# A helical minibinder against a DUF982 protein

The site on this DUF982 domain-containing protein, from the Rhizobium/Agrobacterium group, poses a mixed chemical problem. Leucine and alanine side chains form a nonpolar patch on its helices, with lysines and a glutamate around it. A binder has to cover the patch while accommodating charges of both signs.

Target sequence: MHPNEIPKPTEIEWQPVMVTFPDGRVHKICGPLEAFEVLSCEPEDKLYLNAKLCCRLAMERKMSADKARLAFIAATLERMLKVV

Starting binder, 93 residues: SKRKEERKRLIDAIVNSIEDALFIIKKARRKGKLDEKKADEIIEEYYNKLIAKNPEVSMSLDEFKRNVRELFEALKDGDAGRFIDVMEKVKAQ

Structure prediction before any mutation:
């Protein structure tokens, strides 16, 4: 039986989302691993919990990166730094 | 292909405009400065910008408004599933 090569969590990327936090720092979130880490540093609500689950599933290749990105946007919309 | 790329660019433009409108609406609500008229003004402003830059977009103002409002309600309810569903339908047009 040949093991399947599974991408590392850092190898799954999406179109960047720029997010600012109360300390004023801007974070460039390029994938579900970074997203999961950022969400874990904040008080949780329904959207944050769902986004963390979706990011974990995307890292496990059980959900598309695009769907997980939408969940992350839903959770962090107010903190997004929109560029042009 | 050229047709597939064009469709993707138009869909991306629609999605970005929706996200921008939602961003402004949600910030206005947080500041206590959102009412029905203000929400309509924001949505129409972003639709007009979208069409001016991308006249090939077939989505009507009414359709754009419905999408933005449904997404905003999903955010207010903490309903990530509904948010994702609406956005996926927009992206699949």
């Amino acid at each position: 039986m040949h093991p399947n090569e599974i991408p590392k969590p850092t190898e799954i990327e999406w179109q960047p989302v720029m997010v600012t936090f109360p300390d004023g720092r801007v974070h460039k979130i390029c994938g579900p691993l970074e997203a999961f880490e950022v969400l874990s540093c904040e008080p949780e609500d329904k959207l944050y919990l769902n986004a963390k689950l979706c990011c974990r599933l995307a890292m496990e290749r059980k959900m598309s990166a695009d769907k997980a990105r939408l969940a992350f946007i839903a959770a962090t919309l107010e903190r997004m730094l929109k560029v042009v | 292909s050229k047709r597939k790329e064009e469709r993707k660019r138009l869909i991306d433009a629609i999605v970005n405009s929706i996200e921008d409108a939602l961003f402004i609406i949600k910030k206005a609500r947080r500041k206590g400065k959102l009412d029905e008229k203000k929400a309509d003004e924001i949505i129409e402003e972003y639709y007009n910008k979208l069409i001016a830059k991308n006249p090939e977009v077939s989505m009507s103002l009414d359709e754009f408004k419905r999408n933005v409002r449904e997404l905003f309600e999903a955010l207010k309810d903490g309903d990530a599933g509904r948010f994702i569903d609406v956005m996926e339908k927009v992206k699949a047009q």

All structures and effects on binding described here were computed, not measured. Each round made replacements in the current lead, initially the starting binder, and was compared with it.

## The loop before helix 4 and the edges of the site

Round 1 tested D79L, for which we'd expect weaker binding than the current lead's. In the binder's loop, Asp79 had only grazed target Leu47, and leucine did no more. Binder Glu19 gained packing against target Ile73, but the contacts did not explain the decline.

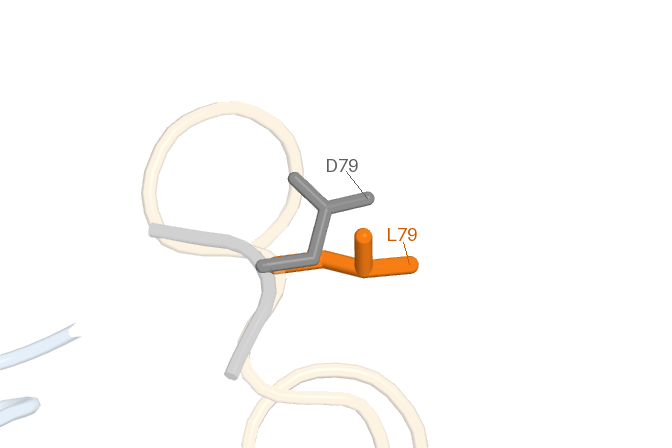
D79L, with no target residue near enough to draw; close-ups show old side chains in gray, new ones in orange and target residues in blue. In every panel, a dashed line is a polar contact in that particular model; the discussion ignores those that don't recur across predictions.

In round 2, simulations of the E19A/R30K/D77E/K91R variant predicted far less favorable binding. On binder helix 1, alanine could not keep Glu19's salt bridge to target Lys82, and binder Asp20 lost its bridge to that lysine too. Binder Lys30 gave up a faint contact with target Glu78, while binder Glu77 still only brushed target Lys46. The new Arg91 paired with target Asp66. Leaving the target's Lys82 unpaired may have outweighed that gain, though no replacement was isolated.

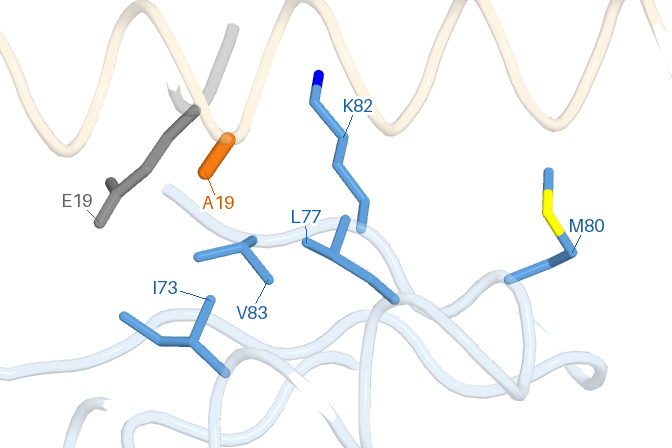
E19A beside target Ile73, Leu77 and Lys82.

## Helix 4

Round 3 introduced E88P, which appeared strongly unfavorable to predicted binding. Binder Glu88 had formed a salt bridge with target Lys67, and the variant had no reliable bound arrangement. Proline removes the charge and lacks the backbone NH that a helix uses for hydrogen bonding, so either effect could have been responsible.

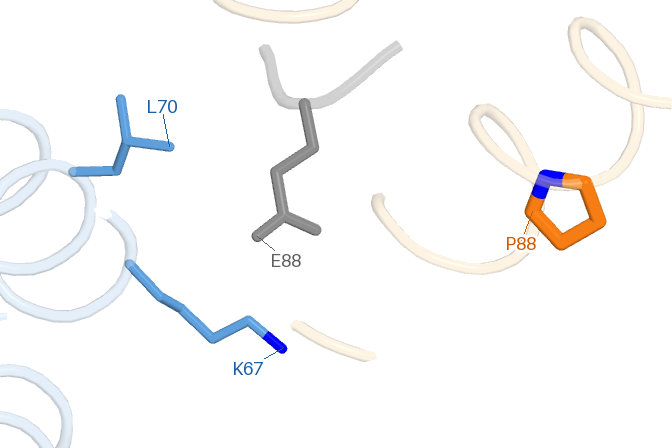
E88P laid onto the earlier design's pose, near target Lys67 and Leu70.

For E88R, in round 4, we'd expect much weaker binding than the current lead's. The complex could not be modelled with confidence. Arginine suits helices but would put a positive charge opposite target Lys67. Together, the two replacements suggested that the acid itself mattered.

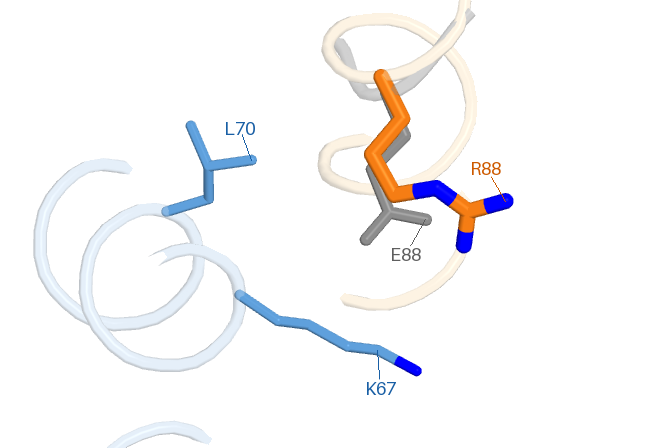
E88R near target Lys67 and Leu70.

Round 5 tried A80K, and the simulated variant was predicted to bind far less favorably. Binder Ala80 had rested against target Asn50, whereas lysine yielded no dependable placement. A long, charged side chain probably could not fit where a methyl group had sat.

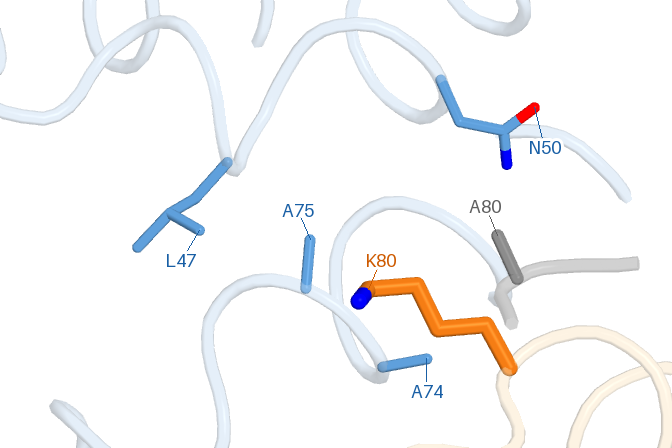
A80K with target Leu47, Asn50, Ala74 and Ala75.

## Helix 1 and its partners across the interface

In round 6, F23I appeared favorable to predicted binding. Binder Phe23 had lain against target Met80 and Lys82. Isoleucine kept the lysine contact and exchanged the methionine for target Leu77, while binder Asn16 gained a hydrogen bond to target Lys82. The compact, branched side chain plausibly fitted the nonpolar patch better than the ring. This variant became the current lead.

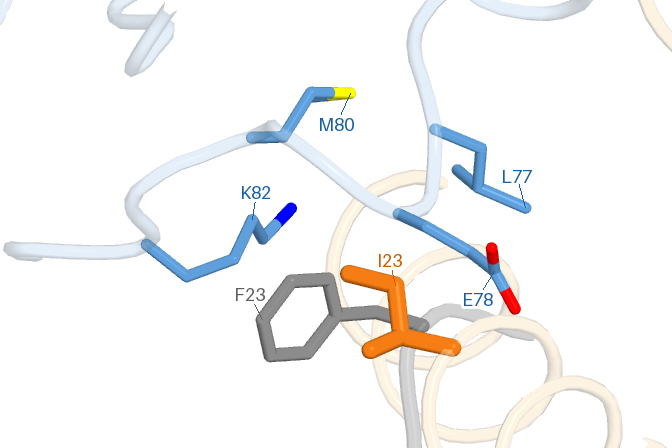
F23I with target Leu77, Glu78, Met80 and Lys82.

For round 7's E19D/I23L/F83T/M87F, we'd expect far weaker binding. No trustworthy complex emerged. The replacements shortened the acid facing target Lys82, reshaped the contact with target Leu77, removed a ring from target Ile73 and Ala74, and put a rigid ring where flexible methionine had met target Leu70. Their effects could not be separated.

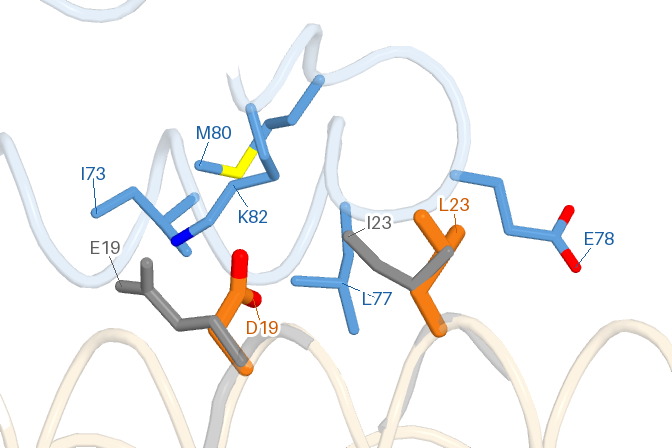
E19D/I23L laid onto the earlier design's pose, near target Ile73, Leu77 and Lys82.

Round 8 combined D12K/D20K/A39M/D40N, and simulations predicted less favorable binding than the current lead's. Binder Lys20 lay against target Val83, whereas Asp20 had met target Lys82. That lysine also lost its contacts with binder Asn16, Glu19 and Ile23, which suggested repulsion by the new positive charge. Binder Lys12 merely skimmed target Gln15, and positions 39 and 40 on helix 2 stayed clear of the target.

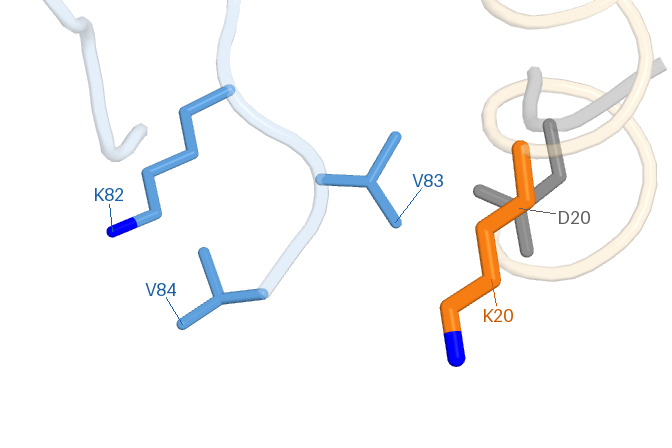
D20K near target Lys82, Val83 and Val84.

In round 9, I23Y/A80D/I84L/M87W appeared highly unfavorable to predicted binding, with no credible docking. Binder Ile84 and Met87 had both covered target Leu70, and Ile23 had met target Leu77. Bulkier rings, altered branching or a carboxylate pressed against target Asn50 could each have disturbed the fit.

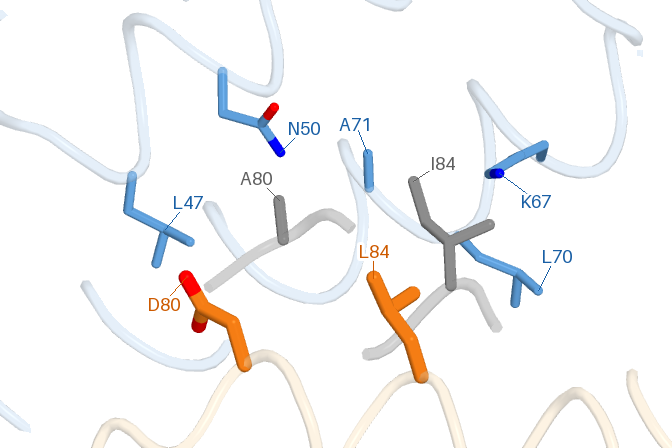
I84L/A80D with target Asn50, Lys67, Leu70 and Ala71.

## Outlying positions on helix 1

For R29Y, in round 10, we'd expect binding on par with the current lead's. Neither arginine nor tyrosine made lasting contact with the target, consistent with a tolerant position outside the interface. The replacement was not kept.

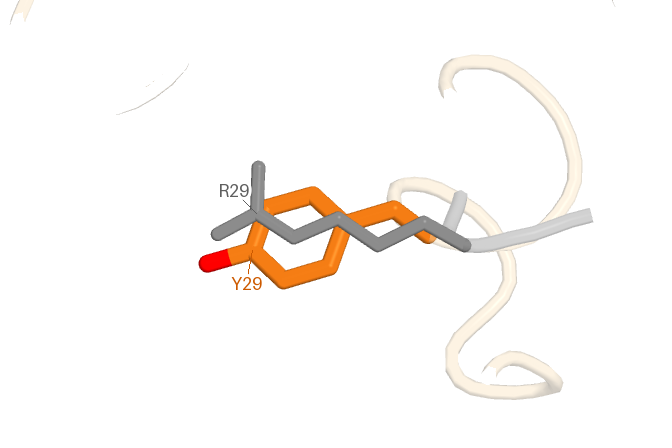
R29Y, with no target residue near enough to draw.

Round 11 tested K8L, which in simulations of the complex was predicted to bind less favorably. Neither side chain engaged the target steadily. Binder Phe83 gained packing on target Leu77, but the hydrogen bond from binder Asn16 to target Lys82 disappeared, as did a salt bridge from binder Arg30 to target Glu78. How position 8 produced these changes was unclear.

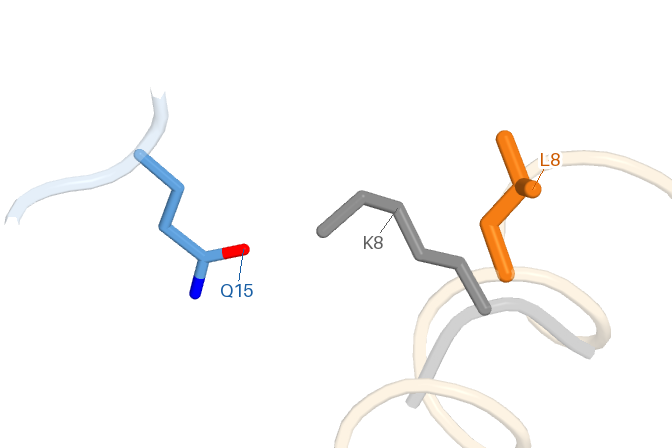
K8L near target Gln15.

## The nonpolar patch and its rim

In round 12, L22A/I23R/G78L/I84L appeared very unfavorable to predicted binding, and its placement was uncertain. Binder Leu22 and Ile23 had both covered target Leu77, so shrinking one and charging the other probably undermined that contact. The loop glycine near target Lys46 and Leu47 also gained bulk, and the side chain on target Leu70 and Ala71 changed shape.

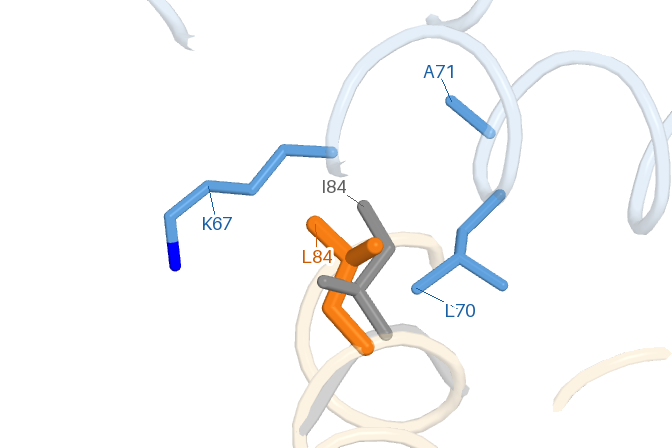
I84L laid onto the earlier design's pose, near target Lys67, Leu70 and Ala71.

For round 13's E19Y/I23Y/K26V/A92S, we'd expect binding comparable to the current lead's. The binder shifted on the target. Its Tyr19 hydrogen-bonded to the backbone of target Met18 and lay on target Ile73 and Leu77, while its Tyr23 bonded to target Thr20 and met target Met80. Binder Val26 moved from target Glu78 to Met80 and Leu81, and Ser92 made no steady contact. These gains apparently offset the lost polar links to target Lys82 and Glu78. The current lead was retained.

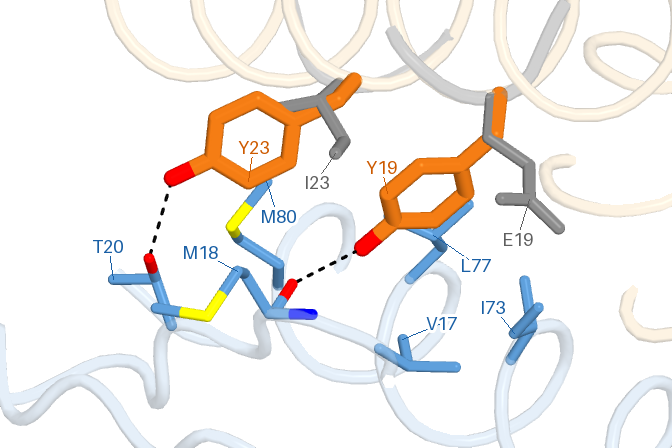
E19Y/I23Y with target Met18, Thr20, Ile73 and Leu77, the old binder laid onto the new pose.

Simulations of round 14's E19W/I23W/D77E/G78E predicted far less favorable binding. The binder again shifted, with Trp19 on target Ile73 and Trp23 on target Leu77 and Leu81. The polar links to target Lys82 and Glu78 were lost, and the tryptophans formed none of the hydrogen bonds seen with tyrosine. Binder Glu77 lost touch with the target. The new glutamate at binder position 78 packed on target Lys46 and Leu47 but approached target Asp45, a likely source of repulsion.

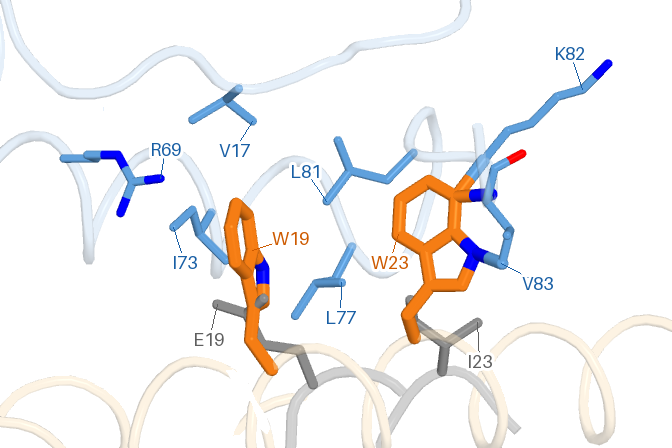
E19W/I23W with target Ile73, Leu77, Leu81 and Lys82.

In round 15, D12E/I23T/L75R/F83Y appeared strongly unfavorable to predicted binding, and no convincing complex formed. Binder Asp12 had been outside the interface, but Ile23 had covered target Leu77, and Leu75 and Phe83 had met target Ala74. Adding hydroxyl groups and a charge here probably made the surfaces costly to bury.

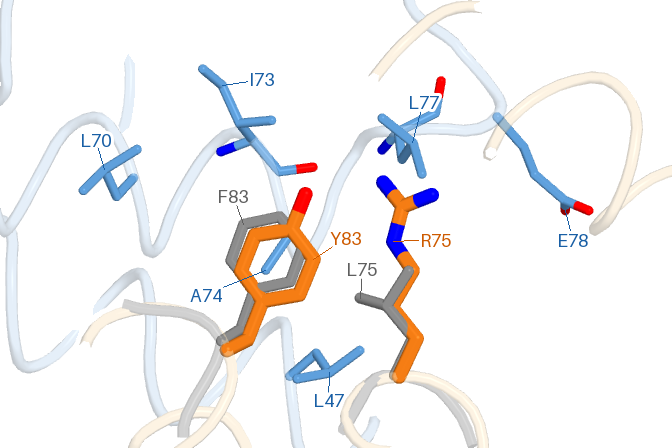
F83Y/L75R laid onto the earlier design's pose, near target Ile73, Ala74 and Leu77.

For K26M/R29Y/E70L/A80G, in round 16, we'd expect stronger binding than the current lead's. Binder Met26 packed against target Glu78 as lysine had, while Tyr29 and Leu70 on the binder made no steady contact. Binder Gly80 only lightly touched target Leu47 and Asn50, and the backbone of binder Asp77 gained a hydrogen bond to target Lys46. Removing the methyl at position 80 may have let this region settle closer, although no single replacement could be credited. All four were carried into the new current lead.

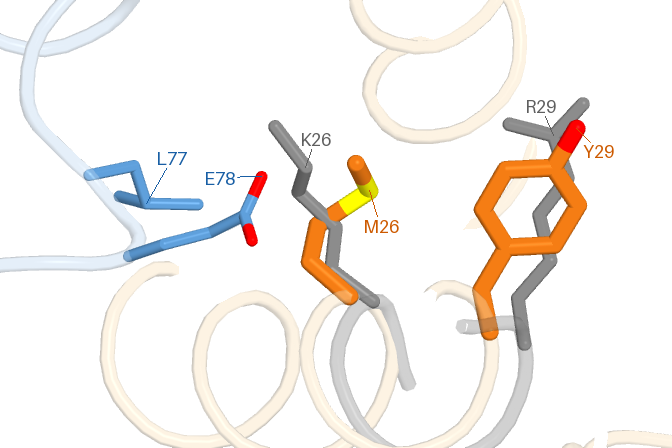
K26M/R29Y near target Leu77 and Glu78.

Round 17 tested I23F/R30K/L75V/I84A, which in simulations was predicted to bind far less favorably. Binder Phe23 returned to target Met80, and Lys30 bonded to the backbone of target Met80 and Val83 in place of arginine's salt bridge with target Glu78. Binder Val75 left target Ala74 for Leu77 and Glu78. Binder Ala84 kept target Leu70 but lost Lys67 and Ala71. The hydrogen bonds to target Lys82 and Lys46 also vanished, and a new salt bridge from binder Glu19 to target Arg69 apparently did not compensate.

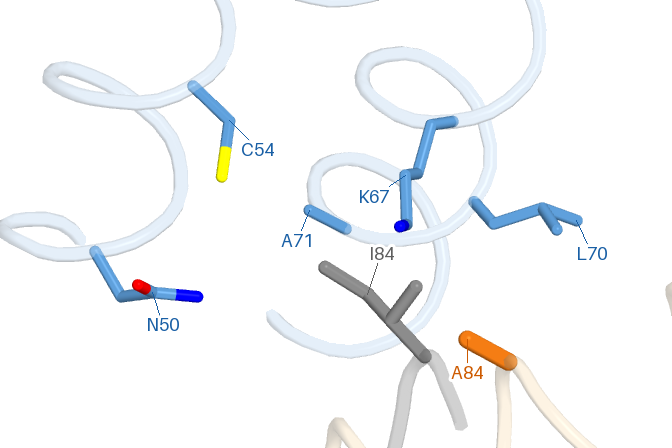
I84A with target Lys67, Leu70 and Ala71.

## What the target wants from a binder

The best design was that of round 16, carrying F23I/K26M/R29Y/E70L/A80G. Its modelled interface was confident, and its predicted binding was far better than the starting binder's.

Final sequence: SKRKEERKRLIDAIVNSIEDALIIIMKAYRKGKLDEKKADEIIEEYYNKLIAKNPEVSMSLDEFKRNVRLLFEALKDGDGGRFIDVMEKVKAQ

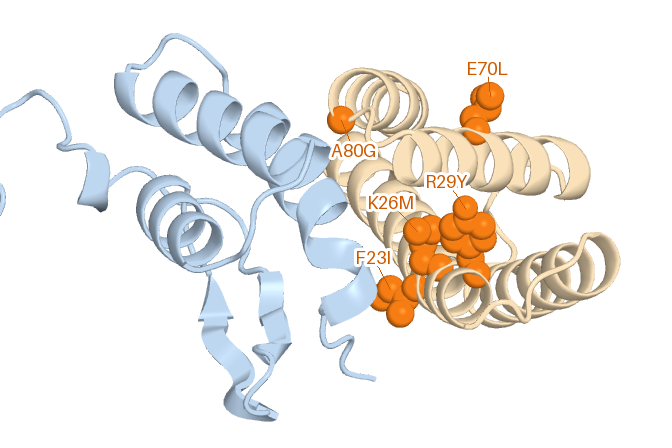
The final complex, with the target in pale blue, the binder in pale orange and side chains that differ from the start as orange spheres.

The predictions favored nonpolar cover for the central patch: binder Leu22 and Ile23 on target Leu77, Leu75 and Phe83 around target Ala74, and Ile84 and Met87 on target Leu70. Of these, only position 23 was tested alone, where isoleucine outperformed phenylalanine.

At the rim, they favored complementary partners: binder Glu88 for target Lys67, binder Asn16, Glu19 and Asp20 for target Lys82, and binder Arg30, with Met26 alongside, for target Glu78. Binder position 80 was best kept small, next to the backbone link from Asp77 to target Lys46.

The predictions argued against positive charges facing the target's lysines, proline at position 88, and combinations that made the central contacts smaller or more polar. Tyrosines at positions 19 and 23 were tolerated in one shifted arrangement, with no predicted gain.